Client: Which surface of the target does this nanobody cover?

Consultant: It covers a short stretch of helix, the loop that follows it, and a second loop further along the chain. The target is a Bacteroidales protein containing a bacterial bifunctional deaminase-reductase C-terminal domain. Every structure and every effect on binding here is computed, not measured.

Client: The target sequence is: MAKIQLLAVISIDGCPMKLHPRKRLLQTEDYGMDEIRANALYKLTSDYSVSVLQEWREEGGSICHLLEVTAGNTEYANGLLRMNVIDEIILYVVPTIDGNGAHFFKSALPMNDWRLMENKTYRDGVIRLTYHKEPRT

The starting nanobody is: EVQLVESGGGVVQPGGSLRLSCVASRINITLSFAAWYRQTPGNQRDWLATIRVGAPPKYADSVKGRFTVSRDNAKNTVYLQMNSLRPEDTALYYCRDLRTGYWGQGTLVTVSS

Folding the sequences together gives this model.
């Protein structure tokens, strides 16, 4: 089955953030984002309807399609969560409180369980969490 | 049963070169979207490169400029050309079909004098 991935970078208080590669010492920390992006067949935008995504999920294999959350697409991302089409959440938590109340996760999301598949910590205090949706029958 | 087969591993001196191959053991796997990884004992698998028909290849920073991934459409084979090899490149090398999620069993590369 194709896998619809949501990648979000949030503050401690849940607000969308950006991760910038560290370039000051000629060392680049990409937090594994290059791999995630490289291994996705399509980068999702709001041009992709729920019905198209559901059709892709019916195809065989484990091919990944990636939605990277930005400040500009939070409503689309929450819409996909409400429609239960997201299979995997890749969540980066940056060690910052934003404080502005513009949270990524909005109201009316379905109450469901997610299984932690992987976590990784970085020396700058960033944490990456990978969750898969628990099956419900 | 093994769905992908890597080959071309071996022992090489520092600065040397090797070319790894990955073929599907079944005809219904086209390898149009594939990645190379490597793993040392006790560590997570490290992503090295991804190749996809119709797009430029992508590389991890650790191998850019030394490793080249390519595909031969007629042979349904994906290659990893490894140049300027270093002792830290010693690992078990895997290919993965990103459409099906299948892995090969790996081919061992040892770089030592």
């Amino acid at each position: 089955m194709a896998k619809i991935q949501l990648l979000a970078v949030i503050s401690i208080d849940g607000c969308p953030m950006k991760l910038h590669p560290r370039k000051r010492l000629l060392q680049t920390e990409d937090y594994g984002m290059d791999e995630i992006r490289a291994n996705a067949l399509y980068k999702l935008t709001s041009d992709y309807s729920v019905s198209v995504l559901q059709e892709w999920r019916e195809e065989g294999g484990s091919i990944c399609h990636l939605l990277e959350v930005t400040a500009g697409n939070t409503e689309y991302a929450n819409g996909l969560l409400r429609m239960n089409v997201i299979d995997e959440i890749i969540l980066y938590v940056v060690p910052t409180i934003d404080g502005n109340g513009a949270h990524f996760f909005k109201s009316a999301l379905p109450m469901n369980d997610w299984r932690l598949m992987e976590n990784k910590t970085y020396r700058d205090g960033v944490i990456r969490l990978t969750y898969h949706k628990e099956p419900r029958t | 049963e093994v769905q992908l087969v890597e080959s071309g591993g071996g022992v090489v001196q520092p600065g040397g070169s090797l070319r790894l191959s990955c073929v599907a053991s079944r005809i219904n796997i086209t390898l149009s979207f594939a990645a190379w990884y490597r793993q040392t004992p006790g560590n997570q698998r490290d992503w090295l490169a991804t190749i996809r028909v119709g797009a430029p290849p992508k590389y991890a920073d650790s191998v850019k400029g030394r490793f080249t991934v390519s595909r031969d459409n007629a042979k349904n084979t994906v290659y990893l050309q490894m140049n300027s090899l270093r002792p830290e490149d010693t690992a078990l090398y895997y290919c993965r079909d990103l459409r099906t999620g299948y892995w090969g069993q790996g081919t061992l590369v040892t770089v030592s004098s």

Numbering is sequential along each chain, with no antibody scheme. For the first round, is R52Q in the binder predicted to leave the target more firmly bound?

Consultant: No, far less firmly, by prediction. Arg52 in CDR2 hydrogen-bonds to the backbone of target Ala40 and Leu41 and rests against Leu41. With glutamine, the binder has no reliable placement. Glutamine can donate hydrogen bonds too, so the missing ingredient may be reach or positive charge. The starting design remains the running best.

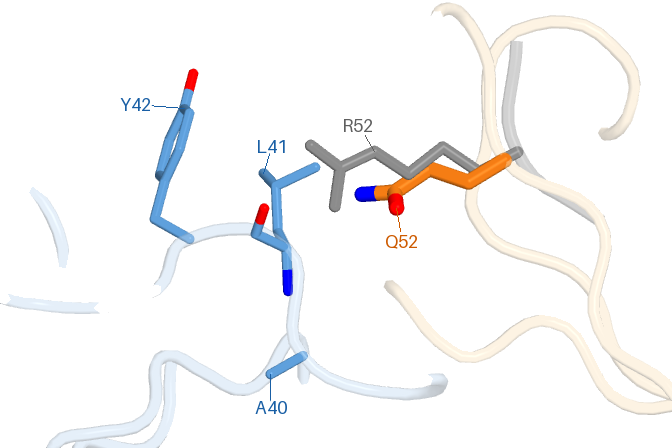
R52Q is overlaid on the earlier pose, with the old side chain gray, the new one orange, and target Ala40, Leu41 and Tyr42 blue. Dashes in these pictures mark polar contacts in a single prediction; a bond that most other predictions lack is treated as absent in the text.

Client: Is R99I harmful or helpful to the complex?

Consultant: Very harmful, as modelled. Arg99 in CDR3 pairs its backbone with that of target Ser62 and Ile63 and lies against Ile63. The variant's position is uncertain. Isoleucine has the same backbone groups, so I infer that the side chain matters too, for packing or loop shape.

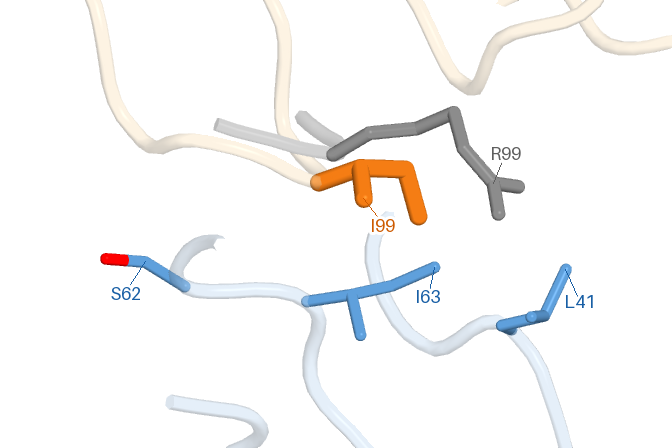
R99I is laid onto the earlier pose beside target Leu41, Ser62 and Ile63.

Client: Following A34M, how does the binder compare with the running best?

Consultant: It is predicted to bind far worse. Ala34 in CDR1 has no steady contact with the target, and the variant has no dependable pose, so contacts don't explain this. The larger methionine might disturb the nanobody's own packing.

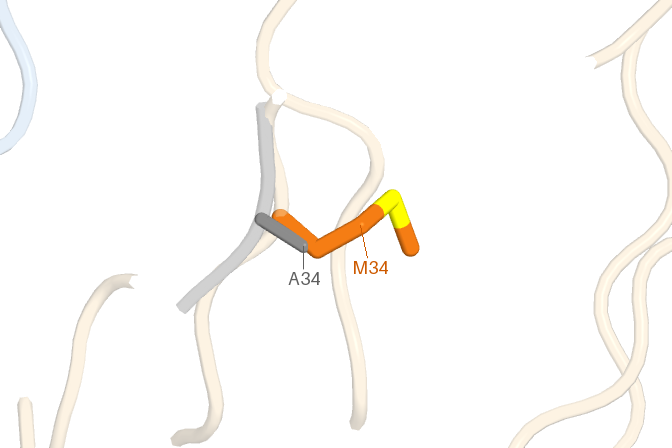
A34M is shown with no target residue close enough to draw.

Client: What's the verdict on L98Y?

Consultant: Unfavourable, with much weaker predicted binding. Leu98 in CDR3 sits against target Asn39 at the end of the helix. The tyrosine variant cannot be placed with confidence, perhaps because a long, rigid ring doesn't fit there.

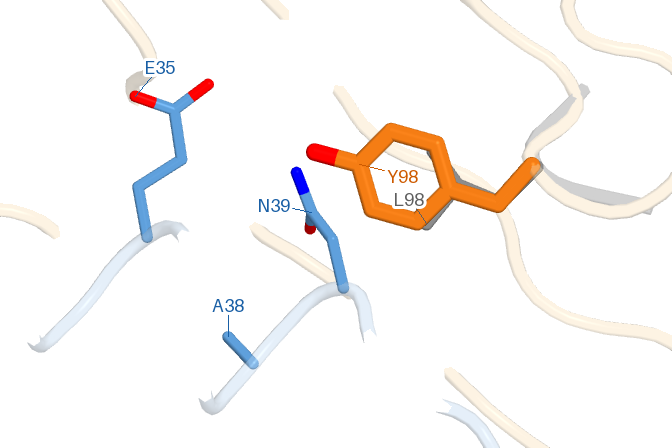
L98Y is superimposed on the earlier pose near target Glu35, Ala38 and Asn39.

Client: Is F33L predicted to bind less well than the running best?

Consultant: Yes, far weaker binding is predicted. Phe33 in CDR1 spans target Asn39, Ala40, Leu41 and Ile63, linking the two parts of the site. Leucine yields no convincing arrangement. It is still hydrophobic, which suggests that the ring's size and flat shape matter.

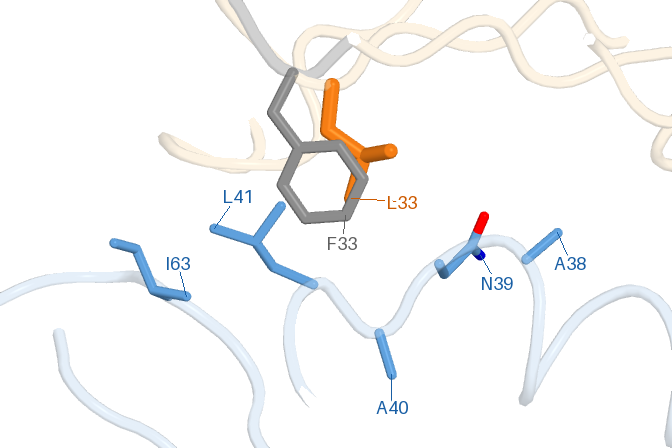
F33L appears with target Ala38, Asn39, Ala40, Leu41 and Ile63.

Client: Could you say whether R99I+T100Y is favourable for predicted binding?

Consultant: No, it is computed to be strongly unfavourable. In CDR3, Arg99 runs along target Ser62 and Ile63, while Thr100 only grazes target Gly61 and Ser62. The variant's contacts are unresolved. R99I alone already does comparable damage, so this says little about tyrosine.

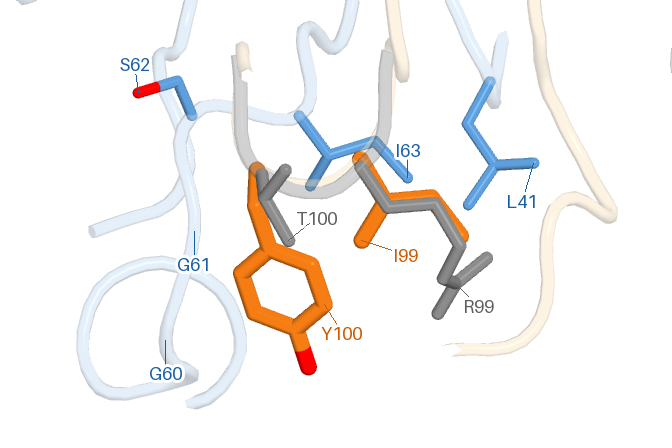
R99I+T100Y is set on the earlier pose with target Leu41 and Gly60 through Ile63.

Client: I'm curious whether R52K+T100Y is expected to hold the target more firmly than the running best does.

Consultant: Yes, more firmly in the prediction, and both changes enter the running best. Binder Lys52 keeps the hydrogen bonds to the backbone of target Ala40 and Leu41, along with the packing on Leu41. That fits a preference for a long, positive donor. Binder Tyr100 now lies against target Gly61 and makes a backbone hydrogen bond to Ser62, although binder Phe33 loses touch with target Ile63. Glycine leaves its backbone exposed, which may suit a flat ring, but neither change is isolated, so the gain belongs to the pair.

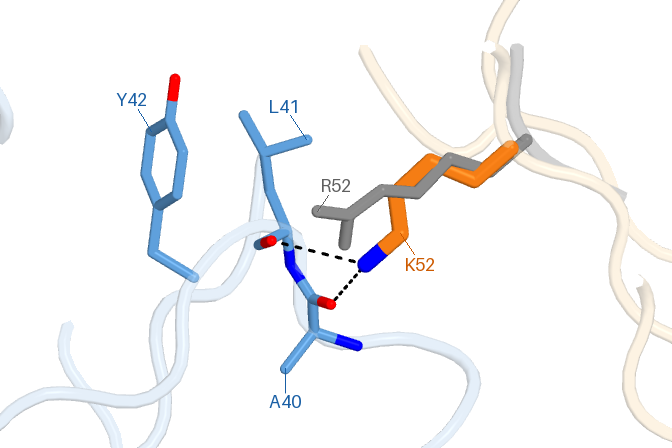
R52K is shown beside target Ala40, Leu41 and Tyr42.

Client: Does F33L+T50S help or harm the complex?

Consultant: It is predicted to harm it greatly. Binder Phe33 covers target Asn39 through Leu41, and Thr50 in CDR2 touches target Ala38 and hydrogen-bonds to Asn39. No trustworthy pose emerges afterwards. Serine keeps the hydroxyl and drops a methyl, but F33L could account for the loss by itself.

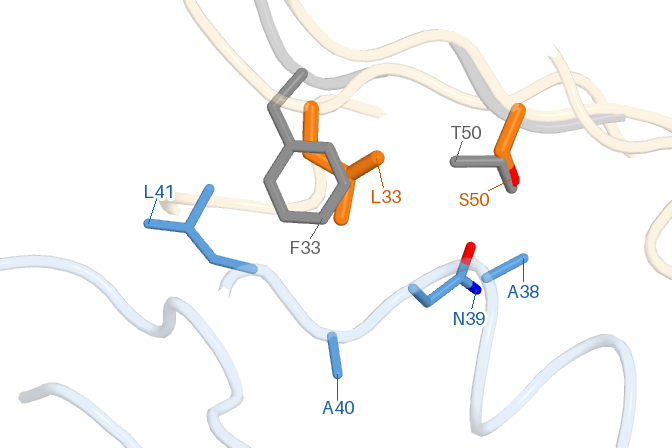
F33L+T50S is overlaid on the earlier pose by target Ala38 through Leu41.

Client: How does F33Y+Y100L compare with the running best?

Consultant: Its modelled binding is far worse. The changes add a hydroxyl to the binder ring facing target Asn39 through Leu41, and remove the ring lying on target Gly61. Where the binder then sits is unclear. Burying a polar group could be costly, as could losing a flat contact, and this round cannot separate them.

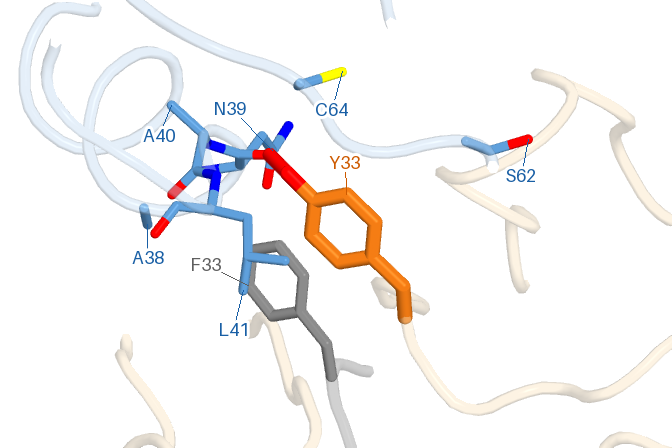
F33Y appears among target Ala38 through Leu41, Ser62 and Cys64.

Client: What's the call on T50W?

Consultant: Unfavourable, with a large predicted drop in binding. Binder Thr50 offers both packing for target Ala38 and a hydrogen bond for Asn39 within a small side chain. Tryptophan gives no settled pose; it lacks the hydroxyl and probably crowds the helix.

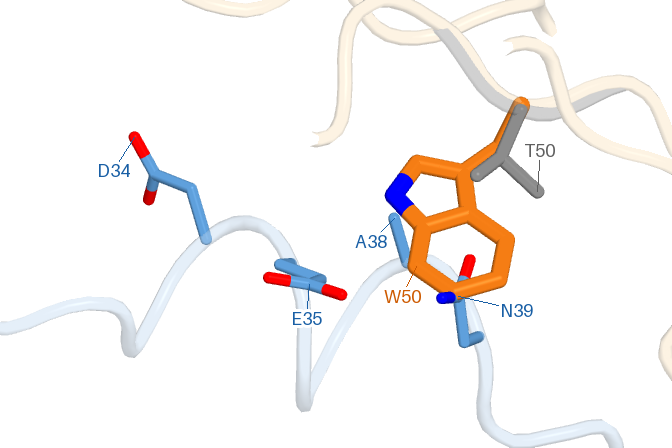
T50W is laid onto the earlier pose against target Asp34, Glu35, Ala38 and Asn39.

Client: Is weaker binding predicted for V53A?

Consultant: No, comparable binding is expected. Neither valine nor alanine at this CDR2 position keeps a steady contact with the target, which probably explains why trimming it matters so little. The running best keeps Val53.

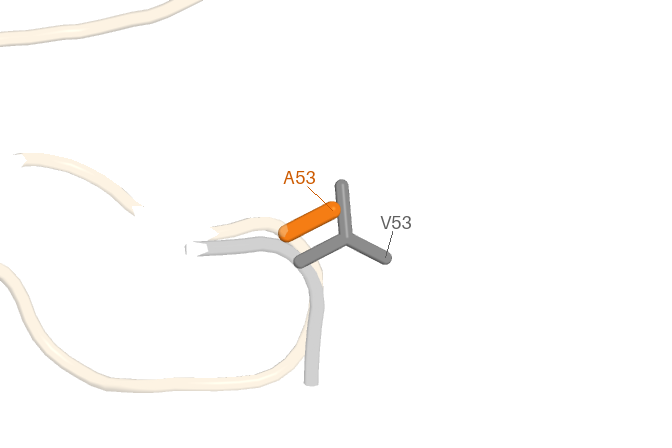
V53A is shown without target residues, as none lies near enough.

Client: Is G101N a favourable change?

Consultant: Yes, it is predicted to be favourable, and it joins the running best. Gly101 in CDR3 makes a backbone hydrogen bond to target Ser62, whereas Asn101 only brushes that residue, so the contacts don't explain the gain. Replacing flexible glycine might steady the loop, but that is conjecture.

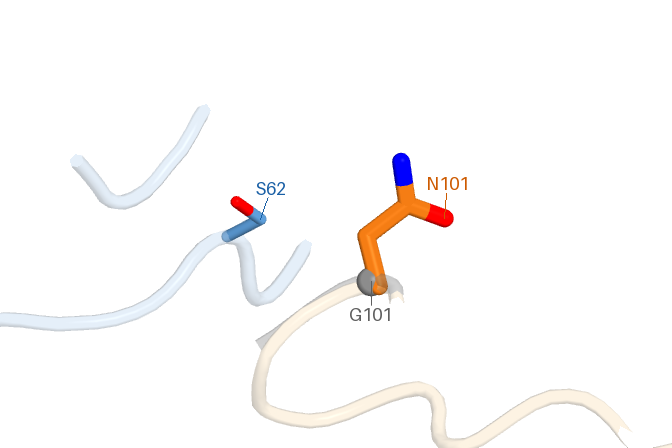
G101N is shown next to target Ser62.

Client: Is R99Y+Y100S expected to leave the target more firmly bound?

Consultant: No, much less firmly, as computed. Binder Arg99 pairs with target Ser62 and Ile63, and binder Tyr100 rests on target Gly61. With the ring one position earlier and a small serine in its place, there is no credible pose. Either change could upset the fit along this target loop.

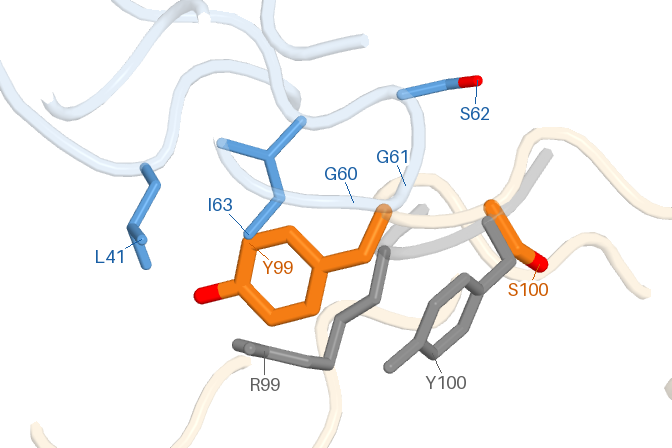
R99Y+Y100S is superimposed on the earlier pose with target Leu41 and Gly60 through Ile63.

Client: Is R99K helpful or harmful?

Consultant: Severely harmful, the prediction says. Binder Arg99 has its backbone pairing and its packing on target Ile63, while the lysine variant cannot be reliably positioned. Positive charge alone is apparently insufficient, and arginine's length or flat guanidinium group may be needed. The same swap is accommodated at binder position 52, so how conservative it is depends on the site.

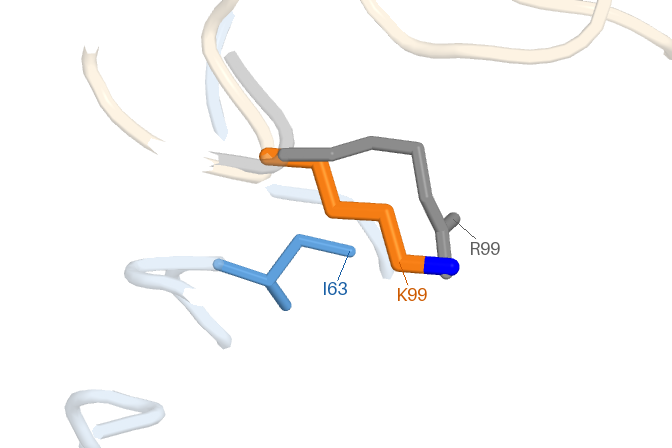
R99K is set on the earlier pose beside target Ile63.

Client: After I29V+R99I, how does the binder compare?

Consultant: It is expected to bind far worse than the running best. Ile29 in CDR1 makes no lasting target contact, whereas binder Arg99 lies along target Ser62 and Ile63. The new interface is undefined. R99I is the likelier cause, given its effect alone, and I29V cannot be judged separately.

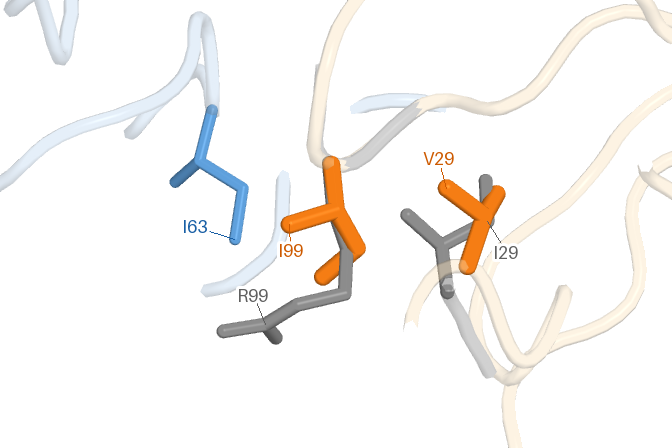
I29V+R99I is overlaid on the earlier pose with target Ile63.

Client: What's the verdict on L98F?

Consultant: Unfavourable, with far weaker computed binding. The contact of binder Leu98 with target Asn39 gives way to an uncertain pose. Since phenylalanine and tyrosine both fare badly, the trouble probably lies in aromatic bulk or shape more than in tyrosine's hydroxyl.

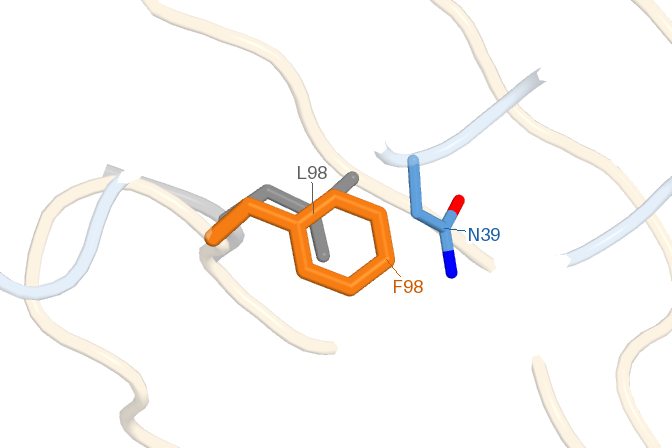
L98F is laid onto the earlier pose next to target Asn39.

Client: Would R99K+N101T be expected to bind less well?

Consultant: Yes, much weaker binding is predicted. Binder Arg99 engages target Ser62 and Ile63, while binder Asn101 hardly reaches Ser62. The variant finds no clear placement. R99K alone is enough for such a loss, and threonine does not rescue it.

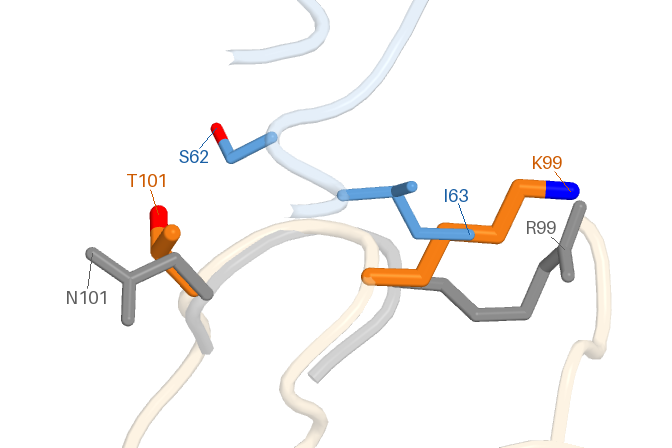
R99K+N101T is superimposed on the earlier pose near target Ser62 and Ile63.

Client: Could you say whether F33I+N101Y is favourable?

Consultant: No, it is very unfavourable in the prediction. Binder Phe33 packs across target Asn39 through Leu41, and binder Asn101 skims target Ser62; their replacements' contacts cannot be assigned. Losing the ring at position 33 is a plausible cause, as with F33L, though the new tyrosine may contribute.

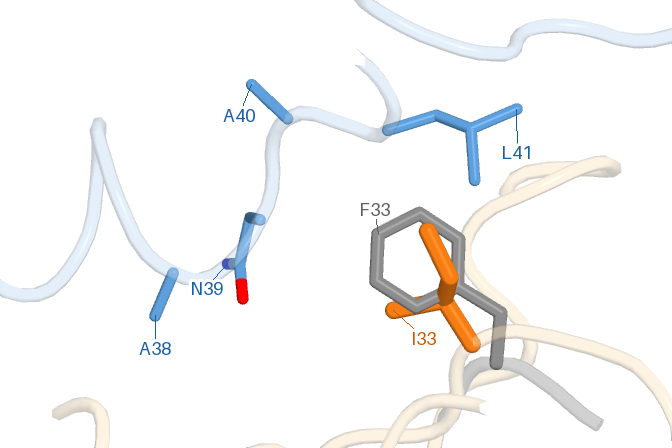
F33I is set on the earlier pose by target Ala38 through Leu41.

Client: Which design is best overall?

Consultant: The one carrying R52K+T100Y+G101N. It is predicted to bind far better than the start, with moderate confidence in its modelled interface. Its sequence is: EVQLVESGGGVVQPGGSLRLSCVASRINITLSFAAWYRQTPGNQRDWLATIKVGAPPKYADSVKGRFTVSRDNAKNTVYLQMNSLRPEDTALYYCRDLRYNYWGQGTLVTVSS

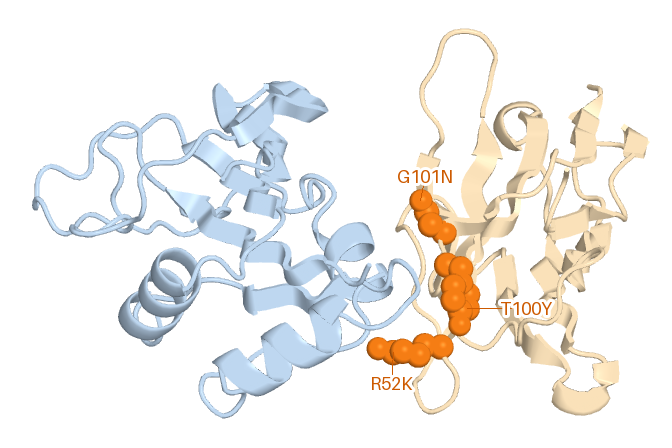
The whole final complex shows the target in pale blue, the binder in pale orange, and side chains that differ from the start as orange spheres.

Client: What does this target want from a binder?

Consultant: Around target Ala38 through Leu41, the predictions favour a close fit from the binder: phenylalanine's plain ring at 33, a small hydrogen-bonding threonine at 50, and aliphatic leucine at 98. At binder position 52 they favour a long, positive donor, lysine or arginine, for the target's backbone.

Along target Gly61 through Ile63, they favour binder Arg99, followed by Tyr100 and Asn101, though the tyrosine's benefit is seen only together with Lys52.

The binder's framework also covers the helix. Its Tyr37 hydrogen-bonds to target Glu35 and Asn39, its Trp47 and Lys58 supply packing, and its Asp61 sits near the like-charged target Asp34. No round varies these, so their preferences are unknown.

In the binder, the predictions argue against glutamine at 52, leucine at 33, methionine at 34, tryptophan at 50, aromatic rings at 98, and replacing Arg99, even with lysine.